Antibody Fv design against a P27 family phage terminase small subunit

The target is a P27 family phage terminase small subunit from Bacillaceae. The site combines helical surfaces, where glutamates lie among hydrophobic side chains, with a proline-rich loop that follows the last helix.

Target sequence: MRVSDINKLRQELLKEYENDALKRAYVERYISFLKIDKKCDTDINKNGTMIWIVNGSQRFAKTNPAVTTKLEIAKKLERLEHLIGIAAEPEAPPPKEEKKNKRKSSLI

Starting Fv: VH: QVQLQESGPGLVAPSQSLSITCTVSGFSLEFYDLNWVRQPPGKGLEWLGMISLRGSTYYNSALKSRLSISKDNSKSQVFLKMNSLHTDDTARYYCARELTRYLQYWGQGTTLTVSS VL: DIVLTQSPASLSASVGETVTITCRASGNINSYIAWYQQKQGKSPQLLVYYNKALADGVPSRFSGSGSGTQYSLKINSLQPEDFGSYYCQHAYYLPYTFGGGTKLEIK

This is the structural model for those sequences.
Amino acid sequence: MRVSDINKLRQELLKEYENDALKRAYVERYISFLKIDKKCDTDINKNGTMIWIVNGSQRFAKTNPAVTTKLEIAKKLERLEHLIGIAAEPEAPPPKEEKKNKRKSSLI
Amino acid sequence: QVQLQESGPGLVAPSQSLSITCTVSGFSLEFYDLNWVRQPPGKGLEWLGMISLRGSTYYNSALKSRLSISKDNSKSQVFLKMNSLHTDDTARYYCARELTRYLQYWGQGTTLTVSS
Amino acid sequence: DIVLTQSPASLSASVGETVTITCRASGNINSYIAWYQQKQGKSPQLLVYYNKALADGVPSRFSGSGSGTQYSLKINSLQPEDFGSYYCQHAYYLPYTFGGGTKLEIK
Repeated sequence: MRVSDINKLRQELLKEYENDALKRAYVERYISFLKIDKKCDTDINKNGTMIWIVNGSQRFAKTNPAVTTKLEIAKKLERLEHLIGIAAEPEAPPPKEEKKNKRKSSLI
Repeated sequence: QVQLQESGPGLVAPSQSLSITCTVSGFSLEFYDLNWVRQPPGKGLEWLGMISLRGSTYYNSALKSRLSISKDNSKSQVFLKMNSLHTDDTARYYCARELTRYLQYWGQGTTLTVSS
Repeated sequence: DIVLTQSPASLSASVGETVTITCRASGNINSYIAWYQQKQGKSPQLLVYYNKALADGVPSRFSGSGSGTQYSLKINSLQPEDFGSYYCQHAYYLPYTFGGGTKLEIK
């Protein structure tokens, strides 16, 4: 994953939501998390998925914090993908509640 | 510059299998859904299926028992496989990139002829 | 699955005329509709997405409208380069489906 590819994605999404401040904010957050995710990949590639902790003459392994961060970011990325409209709907949405709330939202 | 290009066998006998490759450039497959669409000669467009940015696959209901879509993000390639070919599968096959549910960029397409 | 019924199947019109192509969905698609143009021997090109948004480089003489199950593509002041085939496509939920197409011929 290259940072230049992330920046191209940002440009395309912001162009699509030129007049939608809420979607634009979601896009910036999504892009920020993608960049953090890339930094975690760099850390894991350099240091591995386990790191050694030295305490006096003893040592033990623990999960690299970058791995934990990637797992938490994955949940946020999936939610943002739905909020932005990148994720396609796999099945018919349930008929939504009341008709009085049926209007286009900048969120779509 | 976004580009998609399909490549396939051109001519295949009935009952055999199709394998078509979509090679992409100018974007990463990690961030976009890829769709397959076909068009028989002189006829309309038929959606075949898609593979999501996260690797989930979805297919045309009538064809799904014969279809398989996969991808290799590191090679920038998406693969369409179709089994048990009939002469009715003769068509031009396209791959197309989706970002927010709409097919913005299309390949040139590759023609498949199913004939004995 | 949503079935899109597109009409007319073919249409002949003169340069400068205004035409309307319709797309009827078998269920509510909530404005998740796109329109594509395909010129002979070429790949389809996105014209309109999310019912009313014009794709990049698409002239303002193209417009989409409708809601619920009824949608239309309108082409004002036809130009010679507008001939070809037009397809609607829903994107409300998977599977996506296309309308049967409209062939536009210009005299």

Every structure here is predicted, and every binding outcome is computed from those structures rather than measured. H: and L: mark the binder's heavy and light chains, and unprefixed residues belong to the target. Numbering runs sequentially along each chain. Each step modifies the working design, meaning the best one so far.

1. H:R54->Y with L:Y32->M: predicted binding deteriorates versus the starting design, which stays in place. In CDR-H2, arginine forms salt bridges with E78 and E81, whereas tyrosine only hydrogen-bonds to and rests against E81. H:Y32 also loses its packing on E12. Position L:32 has no steady contact either way, so the lost charge pairing is the likelier cause.

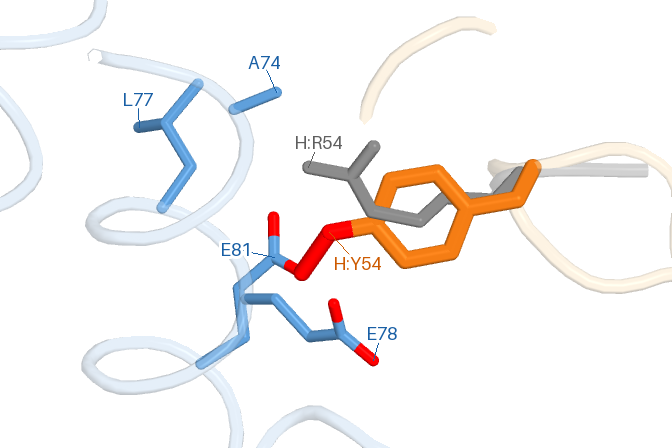
H:R54->Y beside E78 and E81, with the old side chain gray, the new one orange and target residues blue. Each close-up shows one of several predicted models, with close polar atoms joined by dashes; the text counts only contacts that most of the models share.

2. The predicted affinity conferred by L:Y92->R and L:L94->F falls far below that of the working design, and both are dropped. In CDR-L3, arginine trades packing on P93 for a salt bridge with E91. Phenylalanine still touches A88 and P90 but loses E89, including the backbone hydrogen bond, and H:Y58 leaves P90. The new charge pair apparently cannot replace a close fit along this loop.

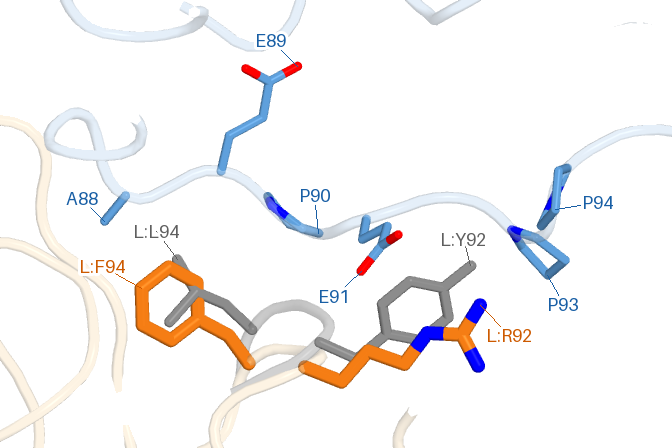
L:Y92->R and L:L94->F along the target loop from A88 to P94.

3. Compared with the working design, H:S52->T plus H:T100->Y is predicted to bind better, and both carry forward. At CDR-H3 position 100, threonine touches G85 and hydrogen-bonds to E16. Tyrosine instead bonds to the L13 backbone and lies against L13, E16, Y17, I84, G85, I86 and R103. L:Y49 gains a hydrogen bond to E16, and L:Y50 reaches R103. Position H:52 has no steady contact, so the gain plausibly arises around the tyrosine, though the pair is tested together.

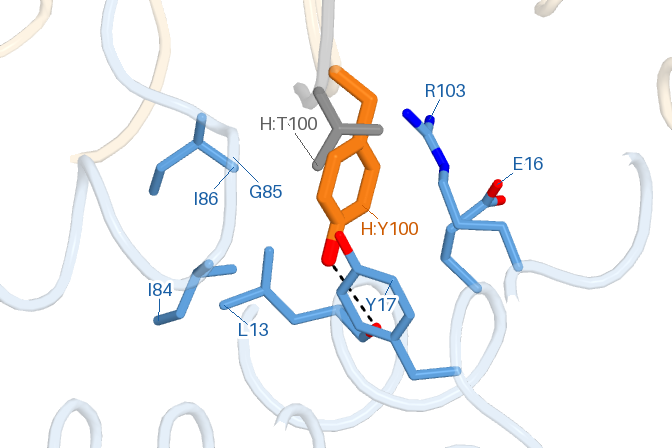
H:T100->Y among L13, E16, Y17, I84, G85, I86 and R103.

4. For H:Y102->L with H:Q104->Y, predicted binding moves sharply downward, and neither is kept. The original CDR-H3 residues only graze R103 and E12, respectively. The variant cannot be placed reliably on the target, so contacts do not explain the loss; these residues may support the loop's shape.

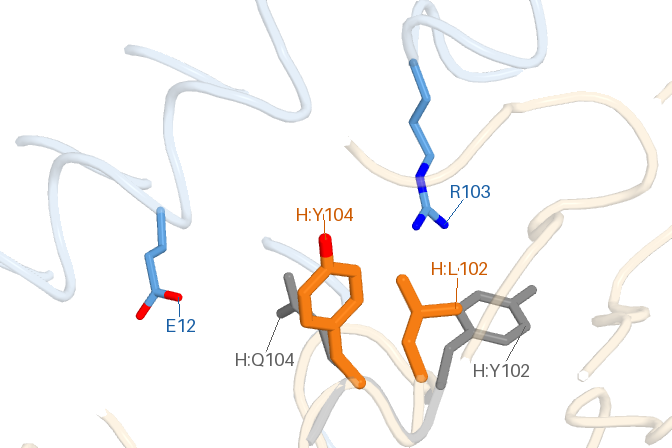
H:Y102->L and H:Q104->Y near R103 and E12, overlaid on the earlier pose.

5. With H:F31->W and H:Y102->W, modelled binding weakens greatly, and the working design stands. In CDR-H1, phenylalanine nestles against M1, D5, I6, L9, L34 and K38. Neither tryptophan holds a steady contact, the pose shifts, and H:S28, H:R54 and H:Y100 lose packing on D5, E78 and R103, respectively. Tryptophan may be too large at H:31, although the CDR-H3 change could also be responsible.

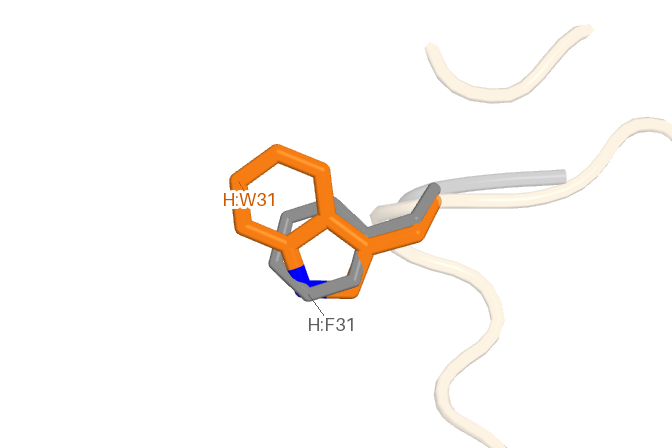
H:F31->W with the old binder overlaid on the new pose and no target residue near enough to draw.

6. When L:Y93->R is introduced into the working design, predicted binding is greatly weakened, so tyrosine stays. Its ring lies along E89, E91, A92 and P93, while the arginine variant has no dependable pose. This lone change suggests that a broad packing surface matters more here than a charge complementary to the glutamates.

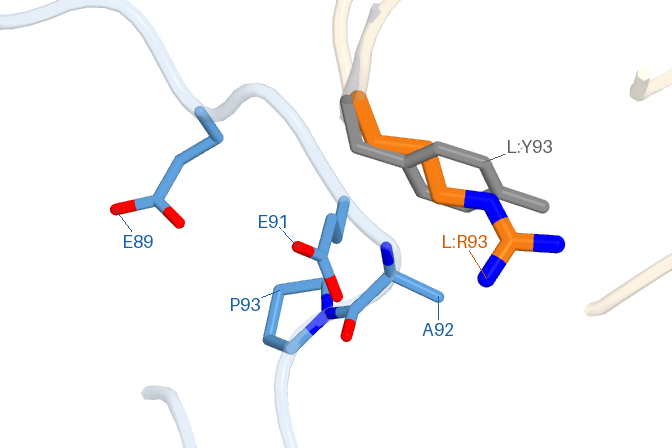
L:Y93->R near E89, E91, A92 and P93, overlaid on the earlier pose.

7. H:Y32->F: computed binding deteriorates sharply versus the working design, and the change is discarded. Phenylalanine preserves the packing on L9 and E12 but lacks the hydroxyl that hydrogen-bonds to E12. H:Y100 and L:Y50 also lose R103, while L:L94 gains A88. Since only the hydroxyl is removed, its bond probably helps anchor the binder.

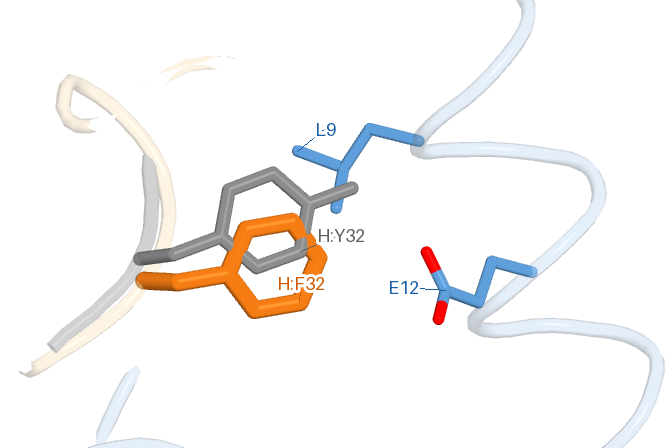
H:Y32->F beside L9 and E12.

8. The predicted affinity conferred by H:D33->N and H:Y100->L exceeds that of the working design, which adopts both. Aspartate only brushes I86, whereas asparagine hydrogen-bonds to its backbone and removes a negative charge facing an acidic site. Leucine keeps tyrosine's packing except on R103 and gives up the L13 backbone bond. H:Y58 gains A88. The amide is a plausible source of the gain, but neither change is isolated.

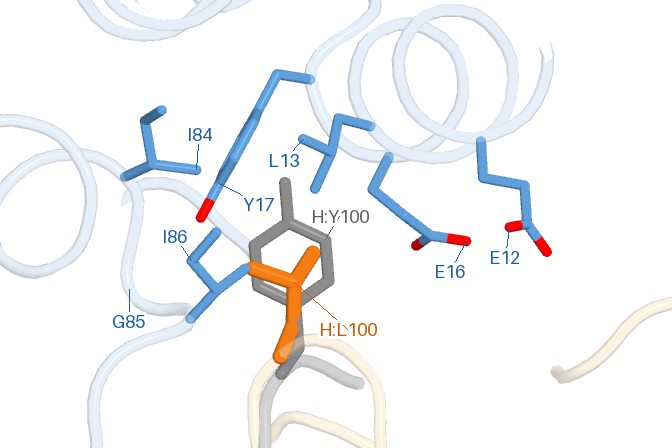
H:Y100->L among L13, E16, Y17, I84, G85 and I86.

9. Against the working design, H:T52->S plus H:R54->Y is predicted to bind worse and is set aside. Either residue at H:52 just skims A88. Tyrosine at H:54 retains packing on E78 and E81 but replaces the E81 salt bridge with a hydrogen bond. As in step 1, these glutamates seem to prefer a positive partner.

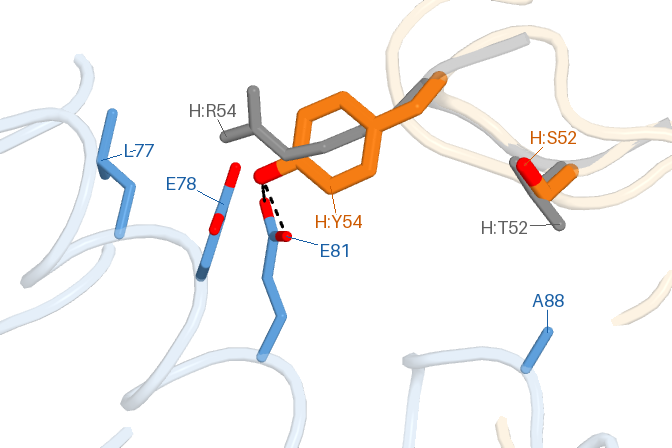
H:T52->S and H:R54->Y with L77, E78, E81 and A88.

10. For H:L99->A with L:D56->E, the direction of predicted binding is downward, and both are dropped. Leucine in CDR-H3 rests on E12 and L13, which the shorter alanine no longer reaches. Either acid at L:56 pairs with K15, so lost packing is the more likely explanation.

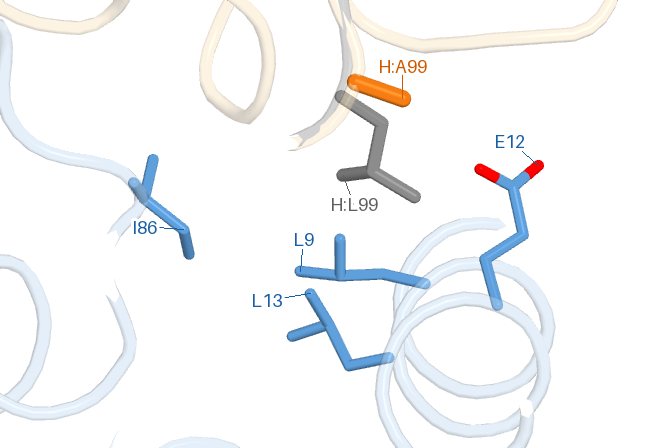
H:L99->A near L9, E12, L13 and I86.

11. With H:T52->S and H:L100->V, modelled binding holds about steady, and the working design is retained. Position H:52 remains marginal to the interface. Valine keeps only E16 from leucine's broad contact patch, while L:L94 gains A88. The contacts would suggest a loss, so filling this patch appears dispensable in this background.

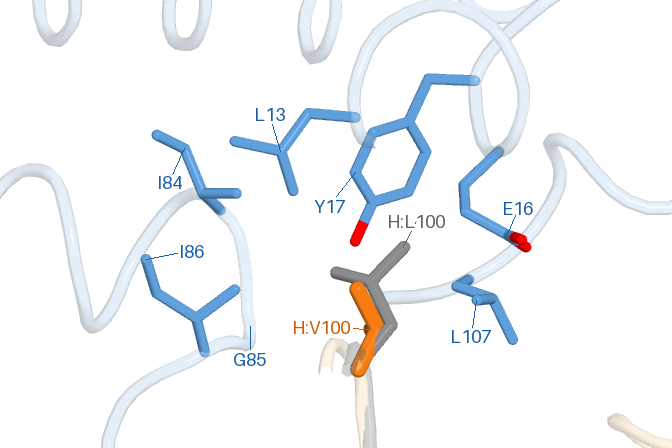
H:L100->V near L13, E16, Y17, I84, G85 and I86.

12. When H:L53->P and L:K52->S are introduced, predicted binding is weakened, and neither carries forward. Leucine in CDR-H2 leans on E81; proline makes no steady contact, nor does either residue at L:52. H:N33 loses its bond to I86, and H:R54 its packing on E81. Proline's constrained backbone may disturb the neighbouring residues.

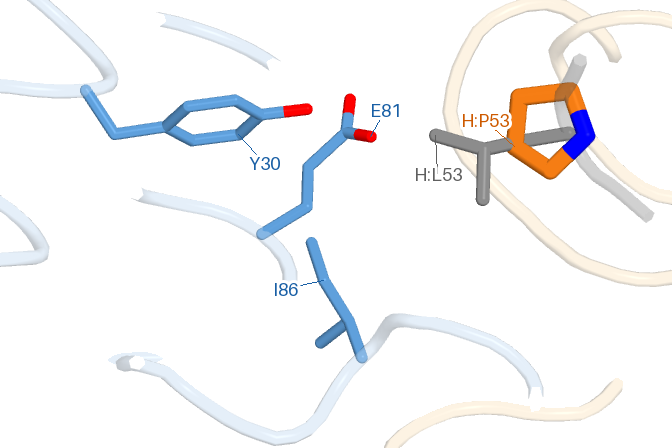
H:L53->P near Y30, E81 and I86.

13. H:R54->N with L:Y93->M: predicted binding deteriorates, leaving the working design as it is. Asparagine hydrogen-bonds to E81 but loses arginine's salt bridge and packing. Methionine touches only E91 of the stretch that tyrosine covers. H:Y58 loses P90, although H:R101 gains E89. Either change could account for the decline.

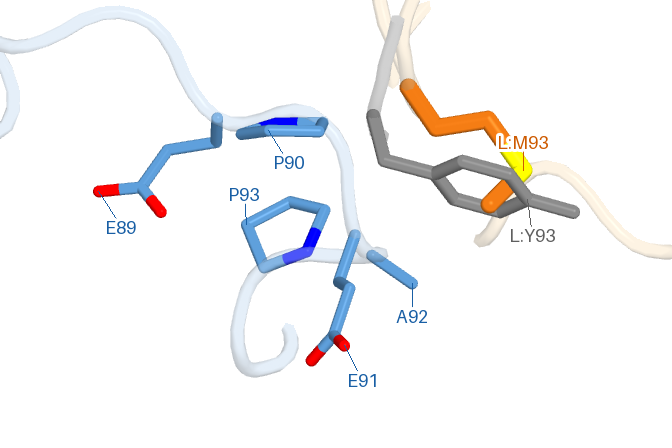
L:Y93->M along the target loop from E89 to P93.

14. The computed affinity conferred by L:L94->Y trails that of the working design, so leucine stays. The backbone hydrogen bond with E89 survives, but packing moves from E89 and P90 to A88. H:R101 and L:Y96 also gain A88, while H:Y58 loses it and H:L100 loses G85. Together with step 2, this suggests that an aromatic ring fits here less well than leucine.

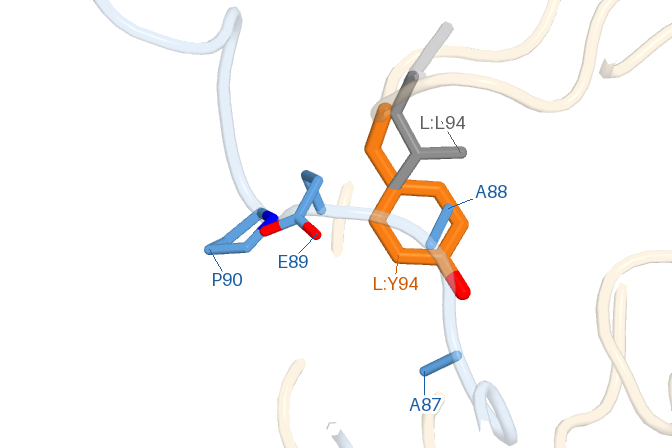
L:L94->Y beside A87, A88, E89 and P90.

15. Relative to the working design, H:R101->E plus H:Y105->W is predicted to bind far worse and is discarded. Arginine lightly touches G85 and E89, and tyrosine grazes E12. The variant yields no trustworthy pose. Repulsion from E89 or an altered CDR-H3 shape is possible, but the contacts cannot settle the cause.

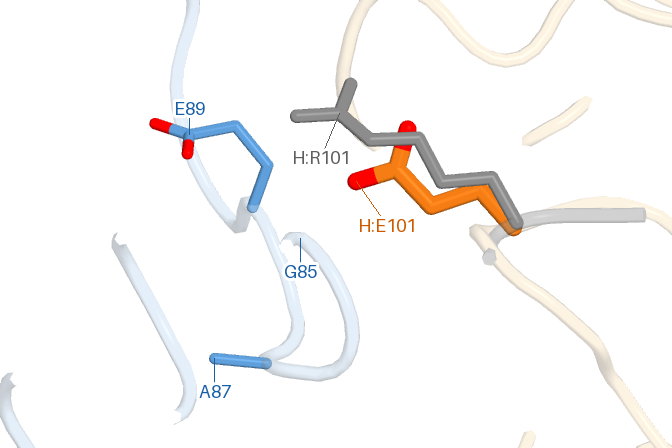
H:R101->E near G85, A87 and E89, overlaid on the earlier pose.

16. For H:N33->Y with H:L100->F, expected binding moves downward, and both are dropped. Tyrosine exchanges the I86 backbone bond for one to A88 and rests on A87 and A88. Phenylalanine gains R103 but loses I84 and G85. H:R54 loses packing on E78 and E81, H:Y58 leaves A88, and H:E30 approaches the like-charged D41. The added bulk may push the interface out of register.

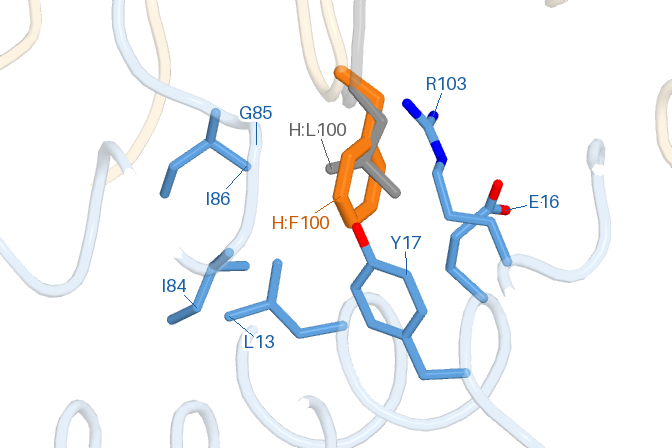
H:L100->F among L13, E16, Y17, I84, G85, I86 and R103.

17. With H:L34->V and H:L100->T, predicted binding is essentially level, and the working design is unchanged. Position H:34 has no steady contact before or after. Threonine packs only against E16 and G85 but hydrogen-bonds to E16, as L:Y49 loses its own bond there. H:L99 gains I86, and H:R54 loses packing on E81. The new contacts may offset the losses, and H:100 again looks tolerant.

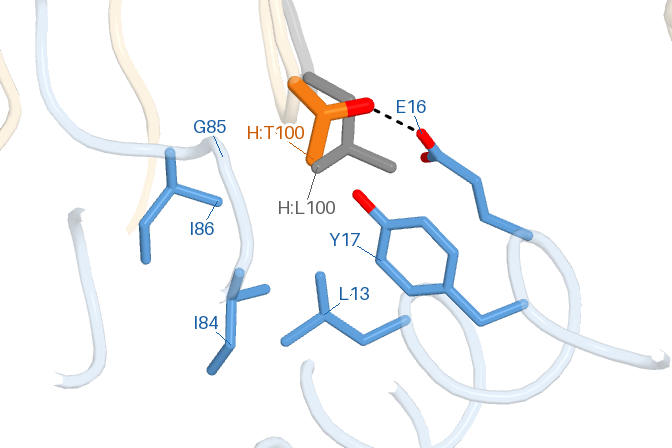
H:L100->T near L13, E16, Y17, I84, G85 and I86.

18. When H:F31->L is introduced into the working design, predicted binding is improved, and the change is kept. Leucine meets M1, D5, I6, L9 and L34 just as phenylalanine does, and H:S28 gains M1. The similar contacts explain little, though a smaller, branched side chain may settle more comfortably here.

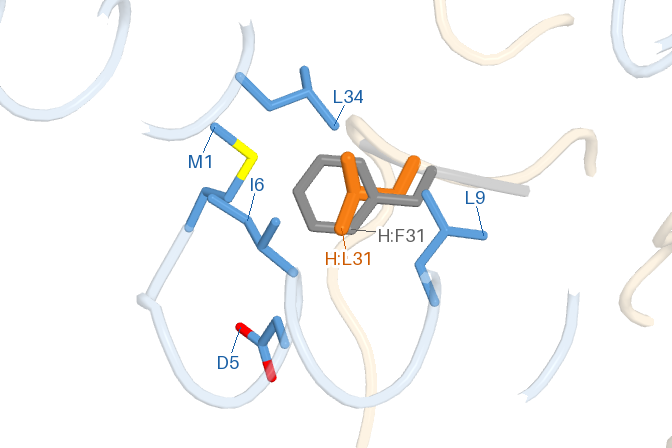
H:F31->L among M1, D5, I6, L9 and L34.

The best design is the product of step 18. It carries H:F31->L, H:D33->N, H:S52->T and H:T100->L with the light chain unchanged. It is predicted to bind far better than the start, and its interface is modelled with confidence.

Final Fv: VH: QVQLQESGPGLVAPSQSLSITCTVSGFSLELYNLNWVRQPPGKGLEWLGMITLRGSTYYNSALKSRLSISKDNSKSQVFLKMNSLHTDDTARYYCARELLRYLQYWGQGTTLTVSS VL: DIVLTQSPASLSASVGETVTITCRASGNINSYIAWYQQKQGKSPQLLVYYNKALADGVPSRFSGSGSGTQYSLKINSLQPEDFGSYYCQHAYYLPYTFGGGTKLEIK

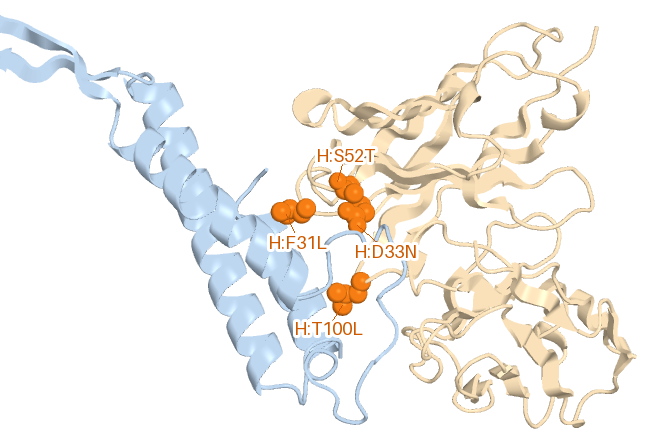
The whole final complex, with the target pale blue, the binder pale orange and side chains that differ from the start as orange spheres.

Along the target's first helix, the predictions favor hydrophobic packing edged with polar bonds: leucine at H:31 against I6, L9 and L34, tyrosine at H:32 with its hydroxyl on E12, and leucine at H:99 against E12 and L13. H:R97, L:Y49 and L:D56 add bonds to E12, E16 and K15, respectively, though their contributions are not isolated. H:100 appears flexible, with designs carrying leucine, valine or threonine faring alike.

Across the last helix and its loop, the predictions favor arginine at H:54 for E78 and E81, asparagine at H:33 for the I86 backbone, tyrosine at L:93 along E89 to P93, and leucine at L:94 against E89 and P90.

Single changes argue against phenylalanine at H:32, arginine at L:93 and tyrosine at L:94. Paired changes, with less certainty, argue against tryptophan at H:31, tyrosine at H:33, proline at H:53, neutral residues at H:54 and alanine at H:99. The predictions also favor leaving H:R101, H:Y102, H:Q104 and H:Y105 alone, even though they scarcely touch the target.